# Swapping antibody residues against a PemK/MazF family toxin

The surface this binder covered was a patch of loop and neighbouring strands on a type II toxin-antitoxin system PemK/MazF family toxin from the Bacteroidota/Chlorobiota group. The binder was an antibody Fv, with VH and VL each numbered sequentially along its own chain.

Target sequence: MKKGDIVIVPFPFTDLSSQKRRPACVLLNTKIDVVLAFISTKLYYEPAFSIRLNPSDENGLKRESIIRIDKIVTLDSELVIGKLGEISSNEILELNNKMISCYRLKNYNP

Starting Fv: VH: EVQLVESGPSLVKPSQTLSLTCSVTGDSITKRNWNWIRKFPGNKLEFMGYIDAKGSTLYKPSLKSRISITRDTSKNQYFLQLNSVTAEDTATYYCARTWGPYQLGLGMLIYWGQGTSVTVSS VL: DIQMTQTTSSLSASLGDGITISCRASQDIDGDLNWYQQKPDGTVKLLIYYSSRLQSGVPSRFSGSGSGTDYSLTISNLEQEDIATYFCQQDYSDPPTFGGGTKLEIK

Structure prediction before any mutation:
């Protein structure tokens, strides 16, 4: 797994329900753990925290979606069910630029 | 461009093994799910099975006892073997690739071969 | 296995007409429904995925709709090239299963 991979992970709600599976974008693979940004089909959200993904043969998505760069989780890498696909080079660039801006990595205290 | 081409005999005798090859160009068979589908003379389509990017297989349960799907990654080919065929195995056989690099148990088929007609008779 | 039913096995229509092909699943498939076109020469292509999304290169006169167990494919402004057999297919659970097909003929 590498940055930009789209993977399927369990999404736990309660101990009594069947787990749902959710797509997520890999941000970092530490070998033991994987850091993920969730992917949502709820397209109405703050554009500064969203990377738009259109379904493609390369990304494996069936629906227009957004990467929620404000919704990050760390999971045991053994919980990853499988890989759906990858985001494009242009989408990686947009991801990087929005993460830099969103987390104020360069323009702290302008 | 992704292309899939089926090849193999058009006539197989009952009780023998049907063997087909799918030759793939424009994509790597190590990255995707690769399927075999057949169409019976009555226009019914049947999913037979697939081989995934890691070489693991899934078969339709009714065929599991006599089907084998394998691959040769150096030739970028994958294969169907169907044992103990009968006249009811007469069909057009298609190879097909799923949408996306990996799909967990999904059968959304974006690229299809042209199909190869196989008749089982003495 | 999820059974997919296309109750209409064949349709006849005139050029320029619109038609609707129905497909029913034996259980809720949450929109995981695809439509394929099989031309008379046997070639097959994906038309619609996830019940309503148009595959790249498919004319906009094709559209899909439905939810739950009931789905349909609509073809407007029929053209000669639309002579084909149309199959629905679920990919909600393994094994993927197909409807029986609807053959379209144009007068």
């Amino acid at each position: 797994m590498k940055k930009g991979d789209i993977v399927i992970v369990p999404f736990p709600f309660t101990d009594l329900s069947s787990q749902k599976r959710r797509p997520a974008c890999v941000l970092l693979n530490t070998k033991i753990d994987v850091v993920l940004a969730f992917i949502s089909t709820k397209l109405y959200y703050e554009p500064a925290f969203s990377i738009r993904l259109n379904p493609s043969d390369e990304n494996g998505l069936k629906r227009e979606s957004i990467i929620r760069i404000d919704k990050i989780v760390t999971l045991d890498s053994e919980l990853v069910i499988g890989k759906l696909g990858e985001i494009s080079s242009n989408e990686i660039l947009e991801l990087n630029n929005k993460m830099i801006s969103c987390y104020r990595l360069k323009n702290y205290n302008p | 461009e992704v292309q899939l081409v089926e090849s193999g005999p058009s006539l197989v005798k009952p009780s023998q093994t049907l063997s087909l090859t799918c030759s793939v160009t424009g994509d790597s068979i190590t990255k995707r799910n690769w399927n075999w589908i057949r169409k019976f003379p009555g226009n019914k389509l049947e999913f037979m099975g697939y081989i995934d990017a890691k070489g693991s297989t899934l078969y339709k349960p009714s065929l599991k006892s006599r089907i084998s799907i394998t691959r040769d990654t150096s030739k970028n080919q994958y294969f169907l073997q169907l044992n103990s065929v009968t006249a009811e195995d007469t069909a057009t056989y298609y190879c097909a690739r799923t949408w996306g690099p990996y799909q967990l148990g999904l059968g959304m088929l974006i690229y299809w071969g042209q199909g190869t007609s196989v008749t089982v008779s003495s | 296995d999820i059974q997919m039913t296309q109750t209409t096995s064949s349709l006849s229509a005139s050029l320029g007409d619109g038609i609707t092909i129905s497909c029913r699943a034996s259980q809720d498939i949450d929109g995981d429904l695809n439509w394929y076109q099989q031309k008379p020469d046997g070639t097959v292509k994906l038309l619609i995925y996830y019940s309503s999304r148009l595959q790249s290169g498919v004319p906009s006169r094709f559209s899909g709709s439905g939810s739950g167990t009931d789905y349909s494919l609509t073809i407007s402004n029929l053209e000669q090239e639309d002579i084909a057999t149309y199959f629905c297919q679920q990919d909600y659970s393994d094994p993927p299963t197909f409807g029986g097909g609807t053959k379209l003929e144009i007068k």

The target's loop ran from Pro55 to Glu64, and its strands contributed Ile8, Arg21 and the stretch from Ile81 to Glu86. Every structure and binding effect here came from a prediction model, so each was presumably a reasonable guess, but none was measured.

A script chose the swaps. Each candidate was built on the best design so far, the template, and compared with it. The starting Fv, which the model could not place on the toxin with confidence, was the first template.

## CDR-H3 and the adjoining loops

VH P101R gave lower predicted affinity than the template. It replaced a rigid proline in CDR-H3 with a long, positively charged side chain. Neither version had a dependable pose, so no contact could explain the drop, and the swap was discarded.

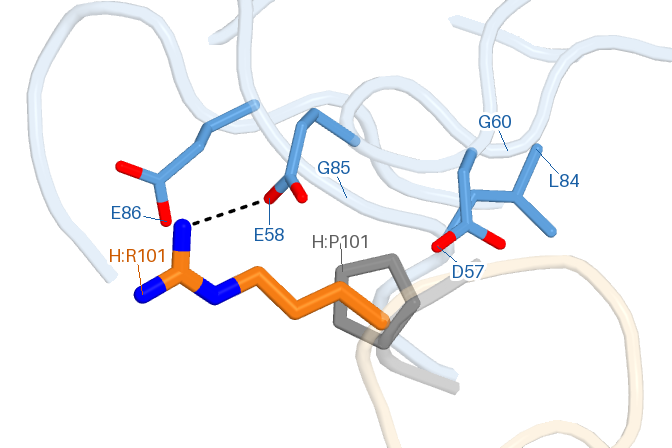
VH P101R, with the old side chain in gray, the new one in orange and target residues, including Asp57, Glu58 and Glu86, in blue. Throughout, dashed lines are the polar contacts of just the one model drawn; the text goes by what most predictions agree on, which may be fewer bonds.

With VH G100A and VL R53Y, the complex was likely looser than with the template. The first swap added a methyl group to a flexible spot in CDR-H3, and the second traded a CDR-L2 charge for a ring. The binder's position remained uncertain, and the pair was dropped without either swap being singled out.

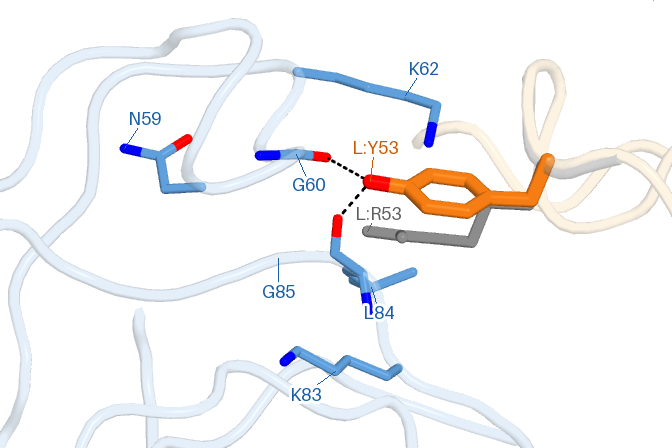
VL R53Y near target Gly60, Lys62 and Leu84, with the old binder laid onto the new pose.

Honestly, VH I110Y looked like a step backward in predicted binding. It put a larger, aromatic side chain toward the end of CDR-H3. With no trustworthy pose before or after, the cause was unclear, and Ile110 stayed.

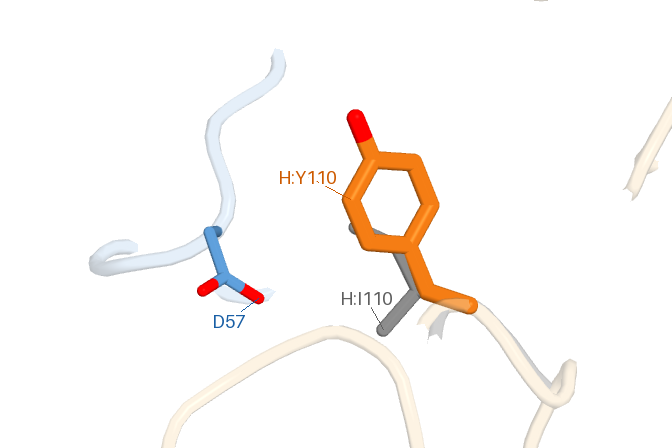
VH I110Y shown with target Asp57.

With VH L106W and VL Y49I, the binder may well have held the target less avidly, going by the prediction. CDR-H3 gained a bulky indole while the VL framework lost a ring. The model again failed to settle on a placement, leaving no contacts to interpret, and neither swap was kept.

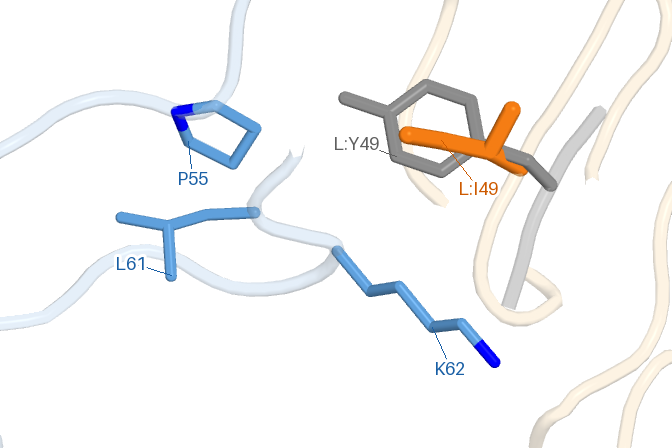
VL Y49I shown with target Pro55, Leu61 and Lys62.

VH R32Y, W99R and Y102G together likely disfavored complex formation. They removed a positive charge from CDR-H1, added one to CDR-H3 and stripped that loop of two aromatic side chains. No reliable interface emerged to show which mattered, and the template stood.

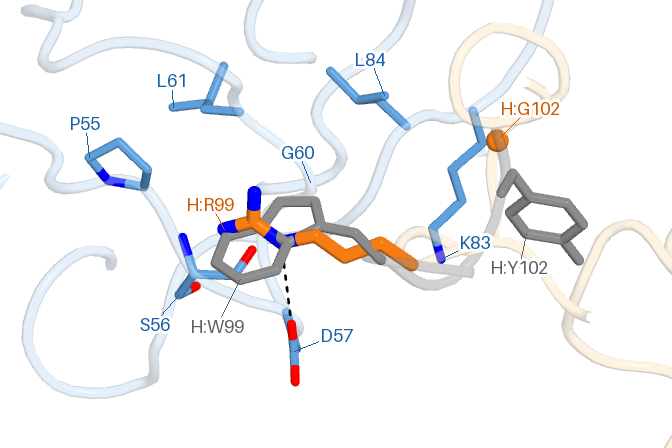
VH W99R and Y102G shown with target Pro55, Ser56, Asp57, Lys83 and Leu84.

VH L104Y had lower computed affinity than the template. This swap put a hydroxyl-bearing ring in the middle of CDR-H3. The pose was still too uncertain to say whether its size or its polarity was the problem, and it was set aside.

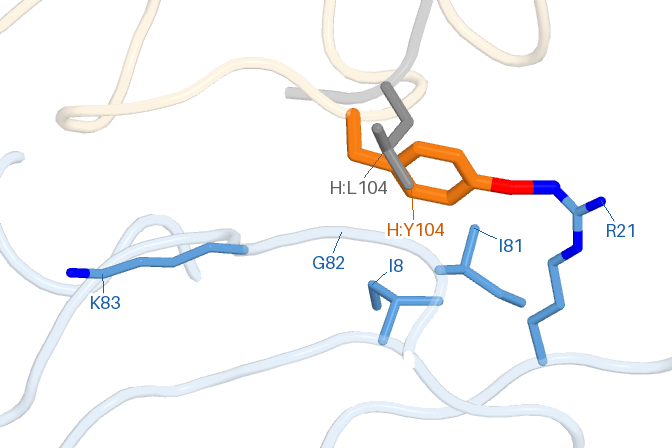
VH L104Y shown with target Ile8, Arg21, Ile81 and Gly82.

The complex carrying VH P101R and L104V was likely looser than the template's. Here the arginine came with a shorter, beta-branched side chain at 104. The binder still had no credible placement, so the loss went unexplained and both swaps were dropped.

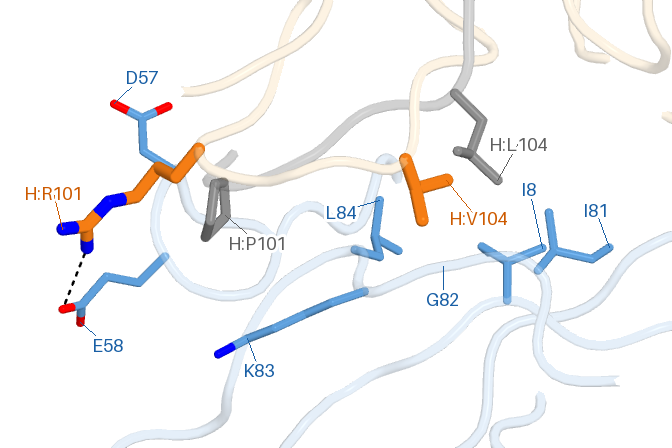
VH L104V and P101R shown with target Ile8, Glu58, Ile81 and Leu84.

VH I110N looked like a step backward for modelled binding. A small polar amide fared poorly where tyrosine had too. That might have reflected a preference for an aliphatic side chain, but there was no firm pose to support the idea. Ile110 remained.

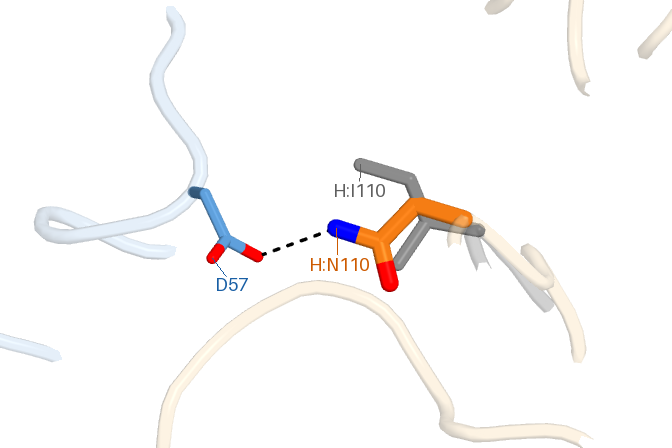
VH I110N shown with target Asp57.

With VH R32Y, VH Y102M and VL Y50F, the binder was predicted to grip the target less avidly. The set removed a CDR-H1 charge, replaced a CDR-H3 ring with a flexible chain and took a hydroxyl off CDR-L2. Its contacts could not be trusted either, and the starting Fv continued as the template.

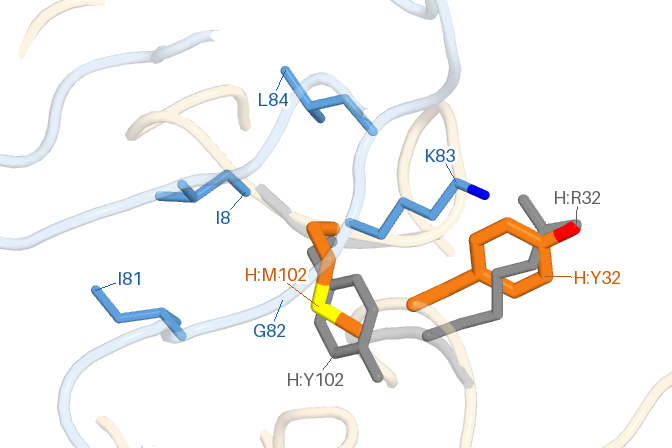
VH Y102M and R32Y with target Ile81, Lys83 and Leu84, the old binder laid onto the new pose.

## CDR-H3 and the target's strands

VH Y102G with L104F likely favored complex formation, and by a large margin. Where the template had no dependable pose, this candidate had one. VH Phe104 rested against target Ile81 and Gly82, and the backbone of VH Gly102 hydrogen bonded to that of target Leu84.

A glycine in a strand leaves an open spot that suits a flat hydrophobic ring, and removing the side chain at VH 102 may have let the loop approach the strand. The credit belonged to the pair, though. Y102G had been part of a losing set, and the similar tyrosine ring at 104 had lost by itself. Both swaps entered the template.

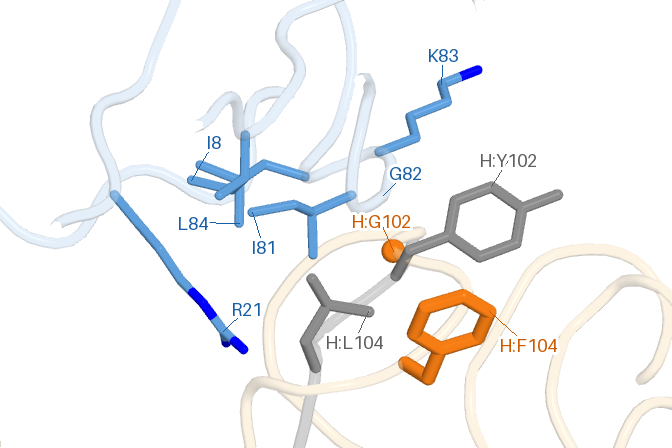
VH L104F and Y102G shown with target Ile81, Gly82, Lys83 and Leu84.

VH P101R, Q103N and I110L gave higher predicted affinity than that template. VH Pro101 had simply leaned on target Glu58 and Gly85. Arg101 formed salt bridges with target Glu58 and Glu86, packed against Glu86, and made backbone hydrogen bonds with Leu84 and Gly85. Proline has no backbone NH to donate, so arginine plausibly suited both the acidic neighbours and the strand. Its earlier losses suggested that it needed a loop already able to sit there.

VH Asn103 kept the backbone bond that glutamine had made with target Lys83, and exchanged packing on that residue for a further hydrogen bond to its backbone. VH Leu110 touched target Asp57, whereas isoleucine had made no steady contact.

Elsewhere, VH Trp99 gained a hydrogen bond to the target's Ser56 backbone, VH Phe104 met target Lys83, and VL Tyr49 met target Pro55. VH Gly102 lost its bond to target Leu84, and VL Arg53 no longer sat close to the like charge of target Arg63. All three swaps were carried forward, with their separate shares unresolved.

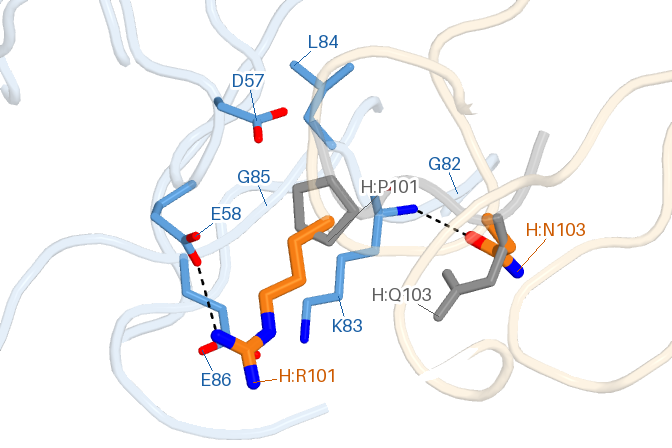
VH P101R and Q103N shown with target Glu58, Lys83, Leu84, Gly85 and Glu86.

With VH L106Y, the complex was likely tighter than with the template. Leucine had made no lasting contact, while tyrosine packed against target Lys62 and Leu84, spanning loop and strand. A ring can lie along a lysine's hydrocarbon stem as well as against a leucine, which probably outweighed VH Phe104 losing its packing on target Lys83. Tryptophan had lost here, but in a different background and alongside another swap. Tyr106 joined the template.

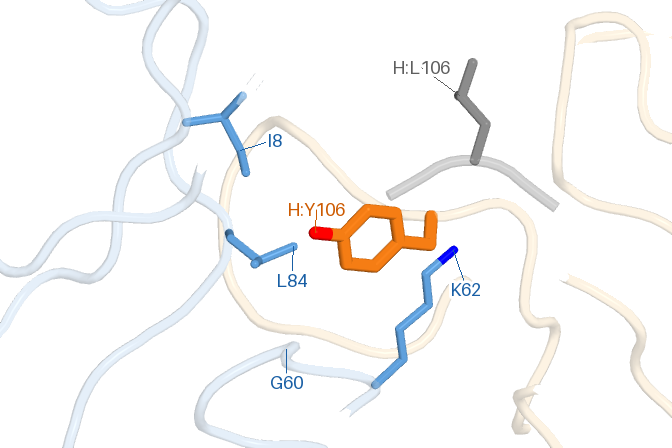
VH L106Y with target Lys62 and Leu84, the old binder laid onto the new pose.

## Where the strands meet the target's loop

Honestly, VH G100S, VH F104L and VL R53T looked like a big step backward in predicted binding. In the template, VH Gly100 hydrogen bonded through its backbone to target Asp57. VH Phe104 nestled among target Ile8, Arg21, Ile81, Gly82 and Leu84, with a backbone bond to Lys83. VL Arg53 only grazed target Lys62 and Glu64.

After the swaps, the model could no longer place the binder reliably. Serine may have crowded the approach to target Asp57, or leucine may have covered the hydrophobic patch too poorly. The causes could not be separated, and the template was retained.

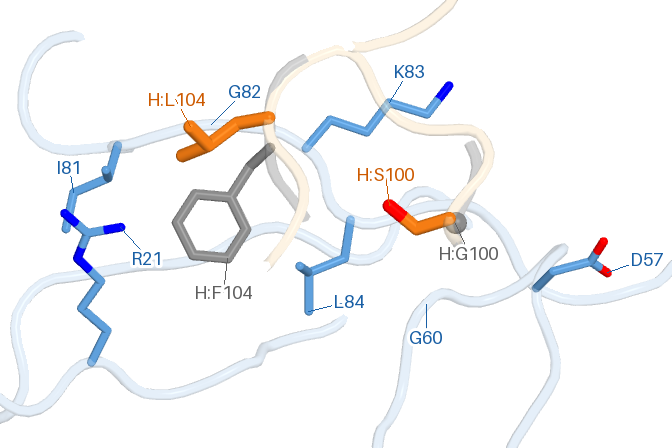
VH F104L and G100S shown with target Arg21, Asp57, Ile81 and Gly82.

With VH R101P, the binder may well have bound far less avidly, as modelled. Proline went back to resting on target Glu58 and Gly85, giving up the salt bridges and backbone bonds of arginine. VH Gly102 recovered its bond to target Leu84 and VL Arg53 packed against target Arg63, but these evidently did not compensate. This lone reversion showed how much the template depended on Arg101, even though the same residue had hurt the starting Fv. Arg101 stayed.

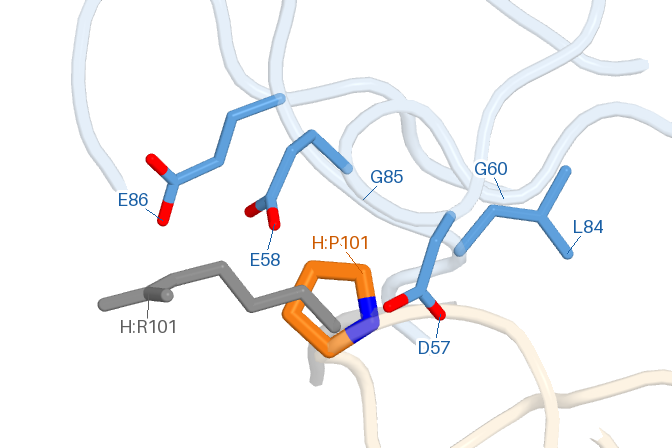
VH R101P shown with target Glu58, Leu84, Gly85 and Glu86.

VH R97P, G100Y and F104E likely disfavored complex formation severely. VH Arg97 had formed a salt bridge with target Asp57, beside the backbone bonds from VH Gly100, while VH Phe104 had covered the patch around target Ile81. The candidate had no believable pose. Losing the charge pair, adding bulk at the glycine and putting a carboxylate on a mostly greasy surface were all plausible causes. None of these swaps was kept.

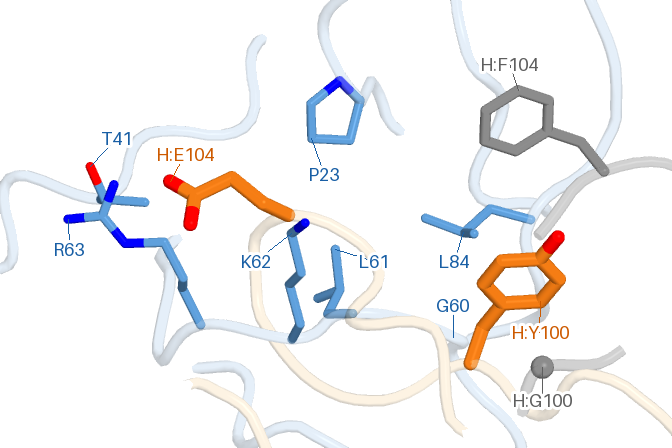
VH F104E and G100Y with target Gly60, Lys62 and Leu84, the variant laid onto the earlier design's pose.

VL D32L with R53W gave much lower predicted affinity than the template. VL Asp32, in CDR-L1, had formed a salt bridge with target Lys62, while VL Arg53 had only brushed the loop. The pose became unreliable. Removing the lysine's acidic partner was the obvious suspect, although the tryptophan's bulk could also have interfered. The template was unchanged.

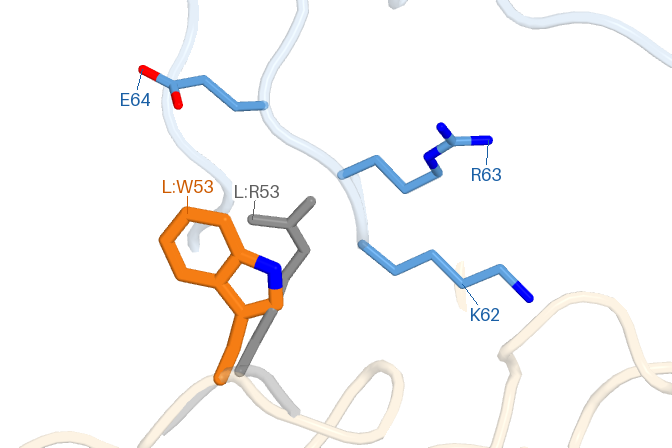
VL R53W with target Lys62, Arg63 and Glu64, the variant laid onto the earlier design's pose.

## The whole interface

The best design carried VH P101R, Y102G, Q103N, L104F, L106Y and I110L, with VL unaltered. It had a confidently modelled interface and was predicted to bind far better than the start.

Final Fv: VH: EVQLVESGPSLVKPSQTLSLTCSVTGDSITKRNWNWIRKFPGNKLEFMGYIDAKGSTLYKPSLKSRISITRDTSKNQYFLQLNSVTAEDTATYYCARTWGRGNFGYGMLLYWGQGTSVTVSS VL: DIQMTQTTSSLSASLGDGITISCRASQDIDGDLNWYQQKPDGTVKLLIYYSSRLQSGVPSRFSGSGSGTDYSLTISNLEQEDIATYFCQQDYSDPPTFGGGTKLEIK

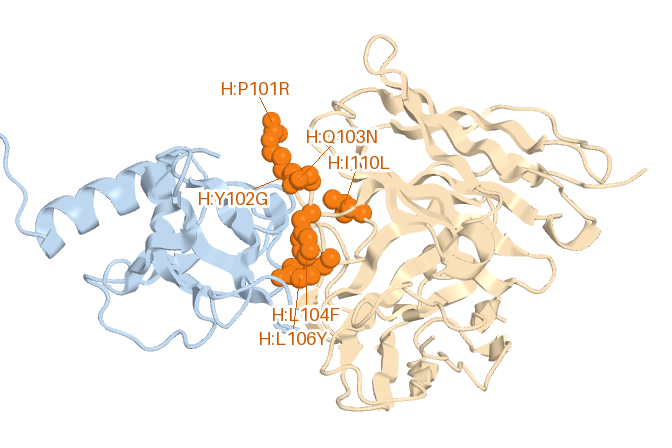
The final complex, with the target in pale blue, the binder in pale orange and side chains that differ from the start as orange spheres.

Against this toxin, the predictions favored a CDR-H3 that paired its backbone with the target's Lys83 to Gly85 stretch. The clearest side-chain preferences were arginine at VH 101, reaching target Glu58 and Glu86, and tyrosine at VH 106, lying across target Lys62 and Leu84. Phenylalanine at VH 104, over the patch around target Ile81 and Gly82, was favored together with glycine at VH 102. The evidence for VH Asn103 and Leu110 was weaker, since neither was tested alone.

On the target's loop, the favored design matched charges. VH Arg32 and Arg97 met target Asp57, with Arg32 also reaching Glu58, while VL Asp32 and Asp91 met target Lys62. VH Trp99 lay along target Pro55 to Leu61, and VL Tyr49 and Tyr50 packed around target Lys62, with Tyr50 also hydrogen bonding to Arg63.

Once the loop was seated, the predictions argued most directly against proline at VH 101. On the evidence of combined swaps, they also discouraged adding a side chain at VH 100, replacing the ring at VH 104 with a smaller or charged group, and removing the charged partners of target Asp57 and Lys62.